Sequence variants of a minibinder against Lentzea EspC

The target was the excreted virulence factor EspC (type VII ESX diderm) from Lentzea.

Target sequence: MGTGFHAEPEGLKHTAKHDMGKLVEHTESARLKLADTELLDGKAFAGHEEVYEAHREWLNARSMLLGVFARNKENLELAQEALTEVAERYIAVDADNERTFGGILS

Starting binder sequence: HRKNKNKEDVKAFLSKLAEVFDDIVAIYEIDGDDDSEEDASTVSNSAKSVISALDNDDDDEAEELKKLLAKEKGPWKKAVLRALLALLV

Co-folded model of the target and the binder:
Amino acid sequence: MGTGFHAEPEGLKHTAKHDMGKLVEHTESARLKLADTELLDGKAFAGHEEVYEAHREWLNARSMLLGVFARNKENLELAQEALTEVAERYIAVDADNERTFGGILS
Amino acid sequence: HRKNKNKEDVKAFLSKLAEVFDDIVAIYEIDGDDDSEEDASTVSNSAKSVISALDNDDDDEAEELKKLLAKEKGPWKKAVLRALLALLV
Repeated sequence: MGTGFHAEPEGLKHTAKHDMGKLVEHTESARLKLADTELLDGKAFAGHEEVYEAHREWLNARSMLLGVFARNKENLELAQEALTEVAERYIAVDADNERTFGGILS
Repeated sequence: HRKNKNKEDVKAFLSKLAEVFDDIVAIYEIDGDDDSEEDASTVSNSAKSVISALDNDDDDEAEELKKLLAKEKGPWKKAVLRALLALLV
């Protein structure tokens, strides 16, 4: 259950807080910017049959990505809380088998 | 010749798209997933290149996107690259 040695629980707490905080920050930033494209894509894709299919494909991709970002942010926040609690008990815990960003881009 | 009469609207959308994928690059950089980082970076850079091509009336970017599409096998990246090409031409 640890990272391989337990002599440095404060180091693990700092790393978890720092790296997980950056992931939460970038995930929320991406989600907000992606949501903002809703204000822009209707005008960008407007008016021509040639772009109609591309617009429809983009709308589907955005909807899926927004859902994934919302779930990823929530999961990262829960993992950050869990890892911090365990580190405070001087035991590091891997938050899960990997953050899987693959559902967004695969 | 202008196939997209909404040039400024297209540039605004592409600029935001590039910002989104720049954040995705940062996520994959932290995760250490080099292949996914490169894919996200390609999308961000392609969006920025289309913006530049629209500003300069440069036809070379459409041919570059067609080359990327011809070798791309991933469905999401292919769909995004098709959207970039459609907005450019």

All structures and binding effects described here were computed, and none was measured.

(1) The first mutant combined K5->Y and F21->W in binder helix 1, where neither original residue had a stable contact with the target. The predicted effect was strongly negative, and the starting design remained the current lead. The mutant could not be placed reliably on the target, so no contacts explained the loss, and the two changes could not be judged separately.

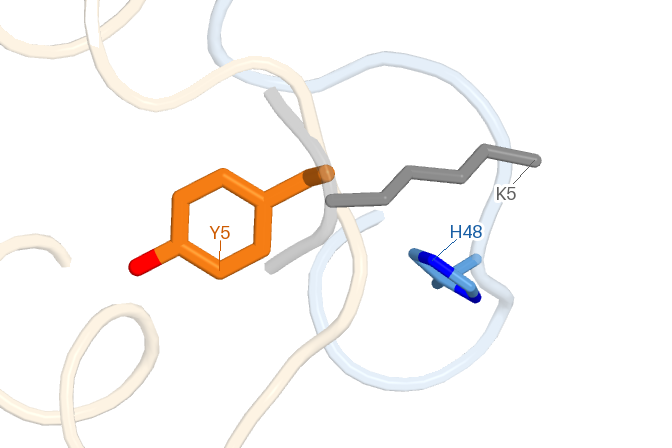
K5->Y near target H48, with the mutant overlaid on the earlier pose, the old side chain in gray, the new one in orange and the target residue in blue. Dashes in these pictures mark polar contacts in a single prediction; the text counts only contacts that most of the models share.

(2) F13->S replaced a helix 1 ring that lay against target T37, L40, D41, A44, F45 and W58. This change had a large negative predicted effect and was discarded. No dependable binding arrangement emerged. A small, polar serine probably could not fill the largely hydrophobic pocket that phenylalanine had occupied.

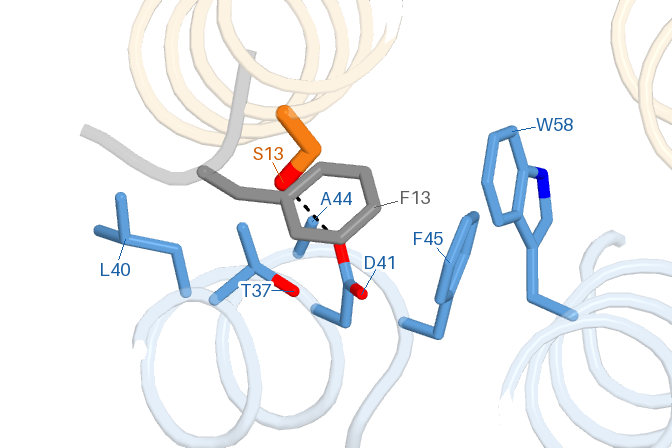
F13->S among target T37, L40, D41, A44, F45 and W58.

(3) D9->W and Y28->I altered two helix 1 residues that touched target K43 and L105, respectively. Together their predicted effect was negative, and neither was kept. W9 reached target L40 as well as K43, whereas I28 had no lasting partner. Binder A12 replaced binder K16 against target L40, and binder W76 met target M64. Losing the tyrosine contact, or the negative charge beside target K43, may have outweighed the added packing.

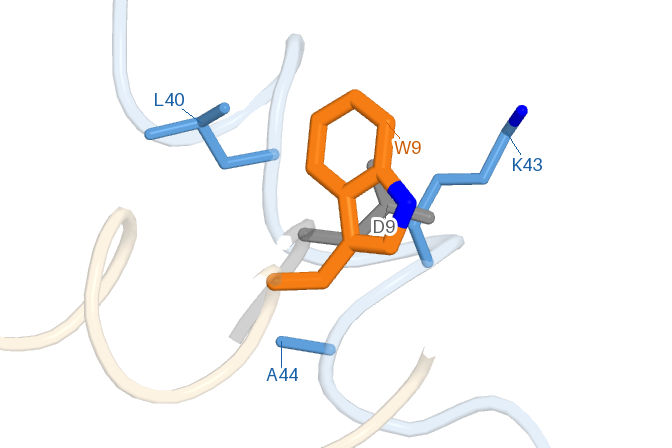
D9->W with target L40, K43 and A44.

(4) I27->M and D31->I were made toward the end of helix 1, where I27 rested on target L23, H26 and T27, and D31 only grazed L23. The predicted effect was positive, and this mutant became the current lead. M27 packed against target L23 and T27, and I31 settled onto L23. Exchanging a carboxylate for a hydrocarbon beside that leucine plausibly helped, although the contribution of each change was not isolated.

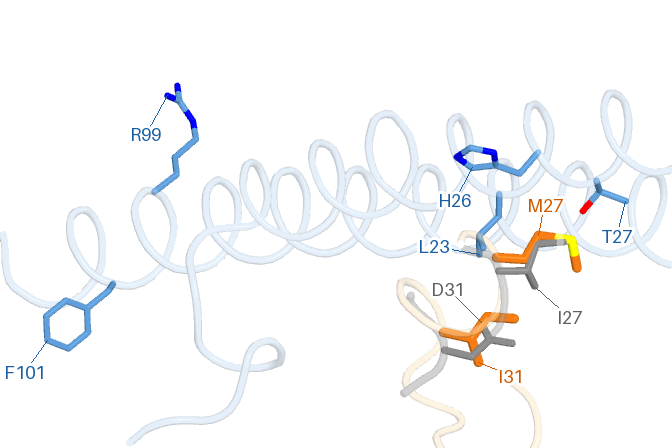
I27->M and D31->I with target L23, H26, T27, R99 and F101.

(5) In helix 4, W76->V shortened a side chain that leaned on target L65. The change was carried forward into the current lead, as its predicted effect was positive. V76 touched the same leucine, so the contacts did not explain the gain. The smaller residue may simply have been easier to accommodate.

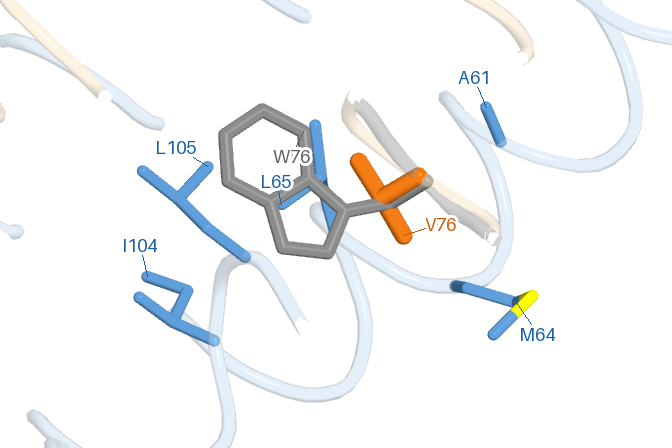
W76->V with target A61, M64, L65, I104 and L105.

(6) L87->A trimmed a helix 4 residue in contact with target F45. The predicted effect was neutral, and the current lead kept leucine. A87 no longer reached the target consistently, which suggested that this contact was dispensable, perhaps because binder F13 also covered target F45.

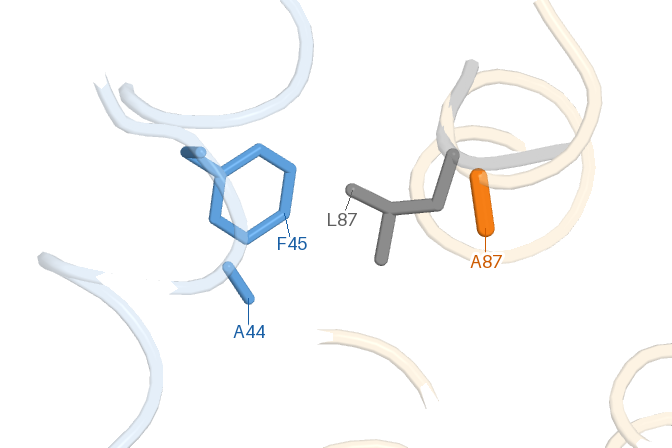
L87->A beside target A44 and F45.

(7) M27->D and I31->D placed two aspartates in helix 1. M27 had contacted target L23, H26, T27 and F101, and I31 had contacted L23. The pair had a strongly negative predicted effect and was rejected. D27 retained only target H26, with which it formed a hydrogen bond, and D31 scarcely reached target L23. Binder V76 gained target M64, but binder D23 lost its hydrogen bonds to target H26 and S29, and binder E19 lost target K33. The nonpolar surface around target L23 was probably a poor setting for charges, which are costly to remove from water.

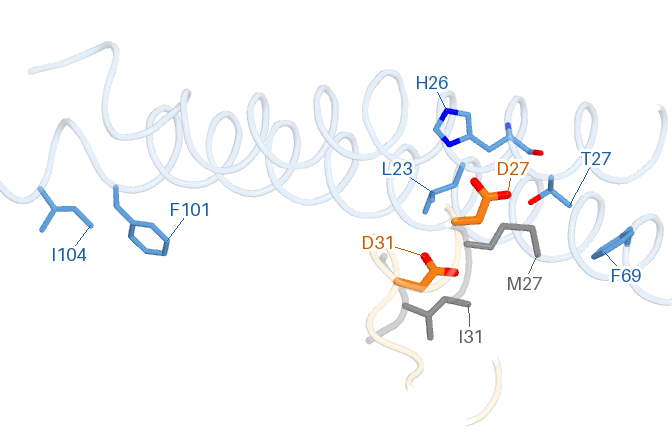
M27->D and I31->D with target L23, H26, T27, F69, F101 and I104.

(8) P75->V changed a helix 4 position with no regular partner on the target. Predicted binding was essentially unchanged, so proline stayed. V75 only brushed target M64, apparently too lightly to matter.

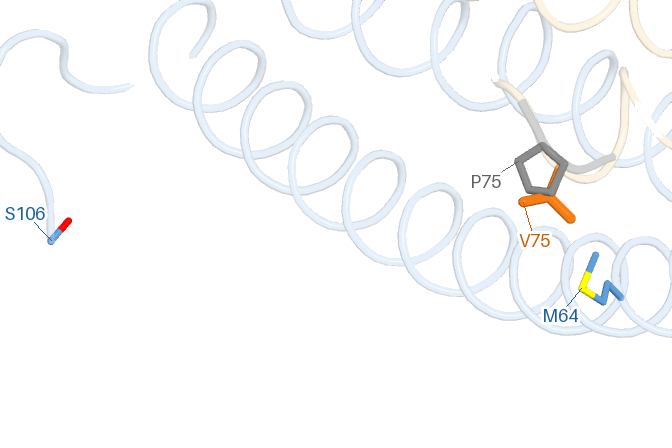
P75->V near target M64 and S106.

(9) Near the start of helix 1, K3->S removed a lysine in marginal contact with target H48. The predicted effect was negligible, and the change was not adopted. S3 made no persistent contact, suggesting that neither the length nor the charge of lysine contributed much here.

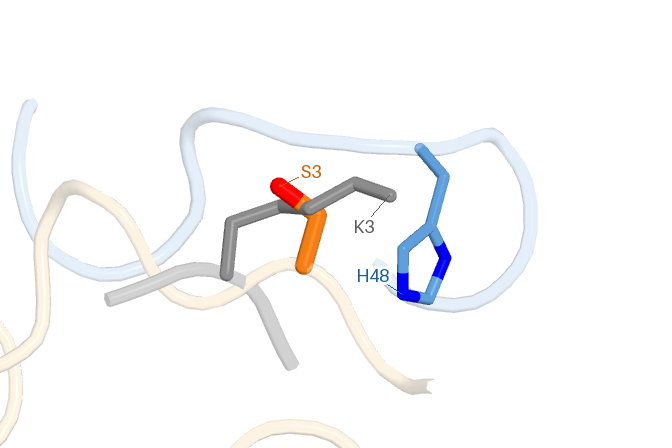
K3->S near target H48.

(10) S36->M enlarged a helix 2 residue that skimmed target G102 and L105. With a neutral predicted effect, this mutant did not displace the current lead. Despite its greater reach, M36 found no stable partner, so its extra hydrophobic surface probably stayed outside the interface.

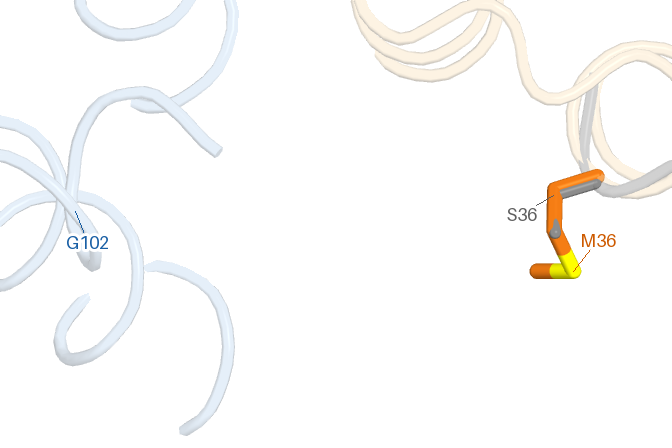
S36->M near target G102.

(11) F13->W put a larger aromatic ring where phenylalanine met target T37, L40, D41, A44, F45 and W58. The predicted effect was neither clearly positive nor clearly negative, and F13 was retained. W13 packed against target L40, A44, F45 and W58 and formed a hydrogen bond to D41, but lost T37. The pocket appeared to accept either ring, with no net advantage from the hydrogen bond.

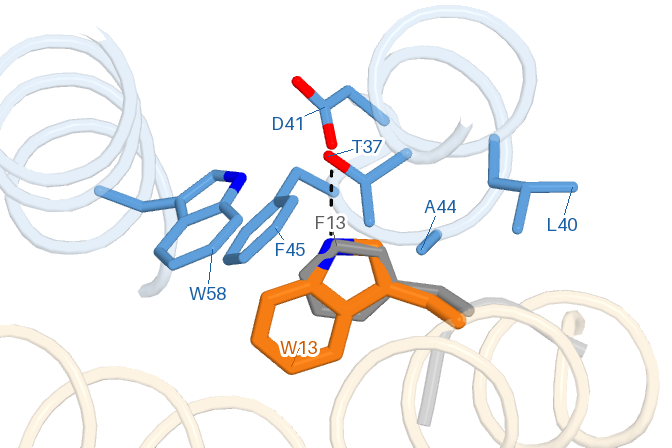
F13->W among target T37, L40, D41, A44, F45 and W58.

(12) F13->L, in the same pocket, was paired with I30->L, at a helix 1 position that touched target D19, K22 and L23. The predicted effect was negative, and both changes were dropped. L13 lacked the contacts with target D41 and A44, and L30 lacked that with target D19. The binder shifted, bringing its D9 onto target A44 and its V20 onto target A30 and F69, while its K16, E19 and D23 lost interactions with target L40, K33 and H26, respectively. Leucine may have filled the pocket less well than an aromatic ring, but the change at position 30 could also have been responsible.

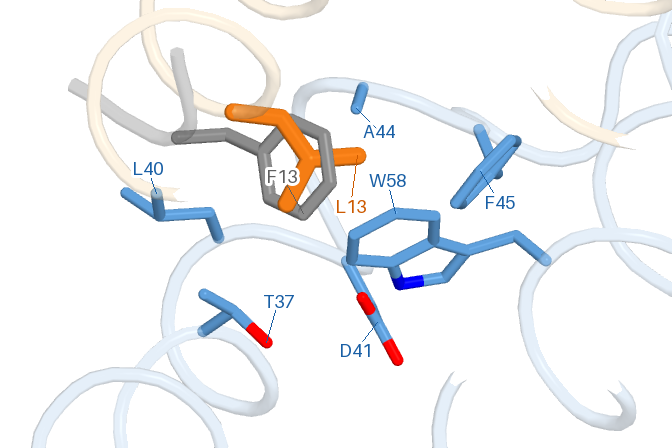
F13->L among target T37, L40, D41, A44, F45 and W58.

(13) M27->E exchanged the methionine lying against target L23, H26, T27 and F101 for an acidic residue of similar length. A large negative predicted effect followed, and methionine was kept. E27 touched target H26 and T27 and formed a hydrogen bond to the latter, but lost L23 and F101. As the pose moved, binder N6, F21 and V76 gained contacts, while binder F13, E19 and D23 lost interactions with target D41, K33 and H26, respectively. Together with mutant 7, this suggested that a hydrogen bond could not make up for replacing nonpolar packing with a negative charge at position 27.

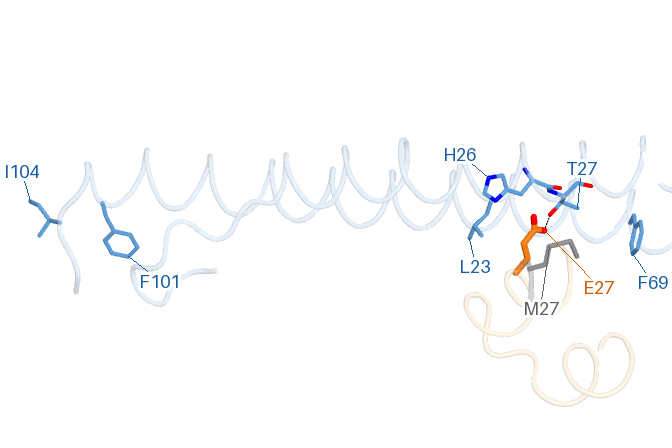
M27->E with target L23, H26, T27, F69, F101 and I104.

(14) F21->W was made alone in helix 1, where F21 of the current lead rested on target L105. Its predicted effect was positive, making this mutant the current lead. W21 lay against target L65, binder V76 moved from that leucine to target M64, and binder V20 gained target F69. The larger ring probably extended the hydrophobic packing. Mutant 1 had carried the same change, so its loss may have arisen from K5->Y or from the earlier background, in which the bulky binder W76 still occupied target L65.

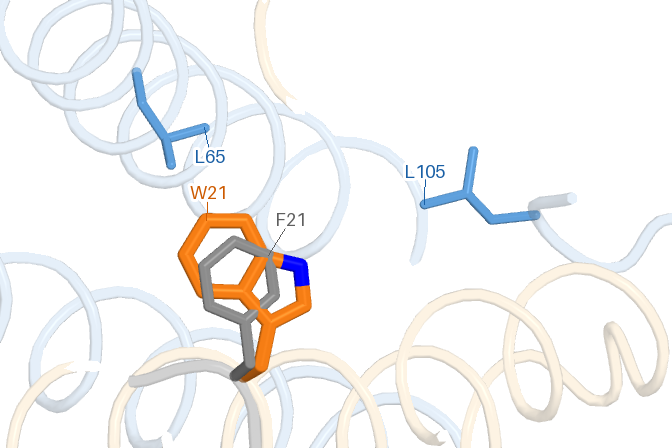
F21->W with target L65 and L105.

(15) L17->V shortened a helix 1 side chain that sat against target W58. There was no appreciable predicted effect, and leucine remained. V17 still reached that tryptophan, although binder K16 lost target D36. A smaller branched hydrophobic residue seemed sufficient here.

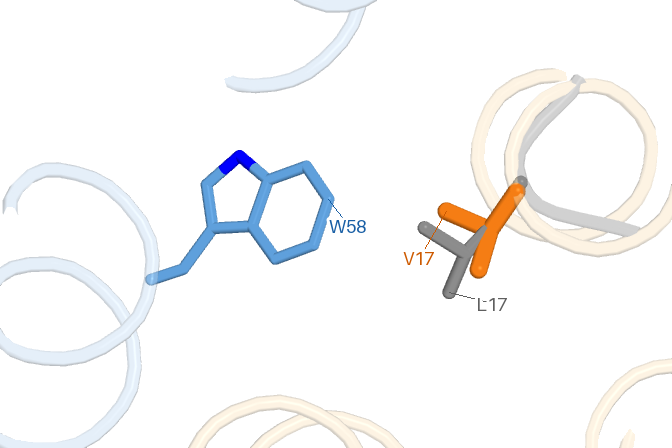
L17->V beside target W58.

(16) N6->L and L17->A were combined in helix 1. N6 had formed hydrogen bonds to the backbone of target K43 and A44, and L17 had touched target W58. The predicted effect was strongly negative, leaving the current lead in place. Modelling gave no trustworthy placement of the mutant. A leucine side chain cannot form those hydrogen bonds, and alanine may have been too short to reach target W58, so either change or both could have caused the loss.

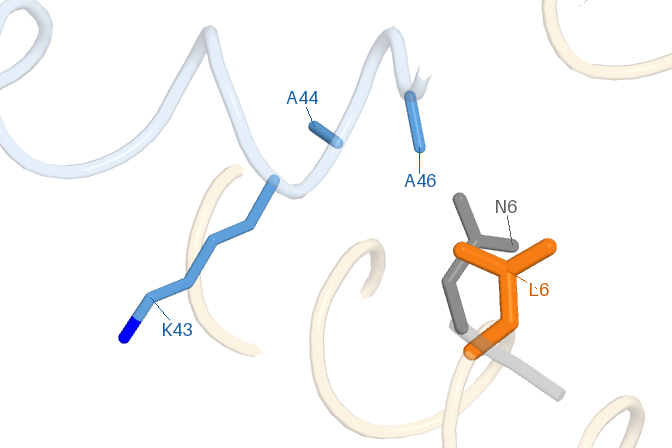
N6->L with target K43, A44 and A46, with the mutant overlaid on the earlier pose.

The best design overall was mutant 14, which carried F21->W, I27->M, D31->I and W76->V. Relative to the starting design, their combined predicted effect was strongly positive, and the interface was modelled with confidence.

Final binder sequence: HRKNKNKEDVKAFLSKLAEVWDDIVAMYEIIGDDDSEEDASTVSNSAKSVISALDNDDDDEAEELKKLLAKEKGPVKKAVLRALLALLV

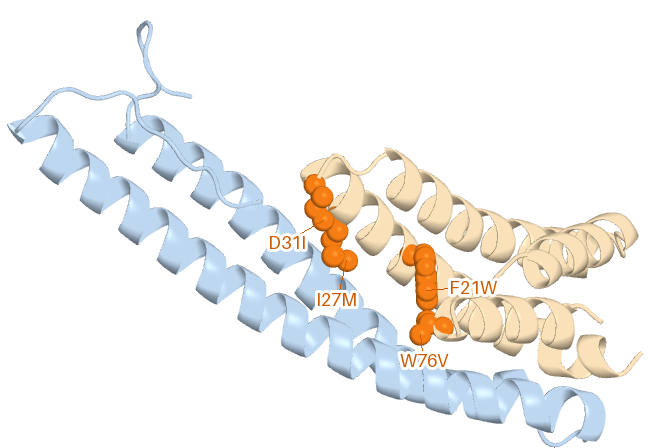
The whole final complex, with the target in pale blue, the binder in pale orange and the side chains that differ from the start as orange spheres.

The predictions favored an interface carried mainly by binder helix 1, with support from helix 4. Position 13 was best served by an aromatic ring, phenylalanine or tryptophan, in the pocket lined by target L40, A44, F45 and W58. Methionine at 27 and isoleucine at 31, introduced together, suited the surface around target L23. Near target M64 and L65, the preferred arrangement was a compact valine at binder position 76 with tryptophan at 21, while either leucine or valine at 17 served against target W58. The final model also retained polar contacts that were never tested alone, including those from binder N6 to the target backbone and from binder D23 to target H26, S29 and K33. The single changes at binder positions 3, 36, 75 and 87 mattered little. The predictions disfavored the pairs D9->W with Y28->I and F13->L with I30->L. They weighed most heavily against serine at 13, an acidic residue at 27, N6->L with L17->A and, in the starting background, K5->Y with F21->W.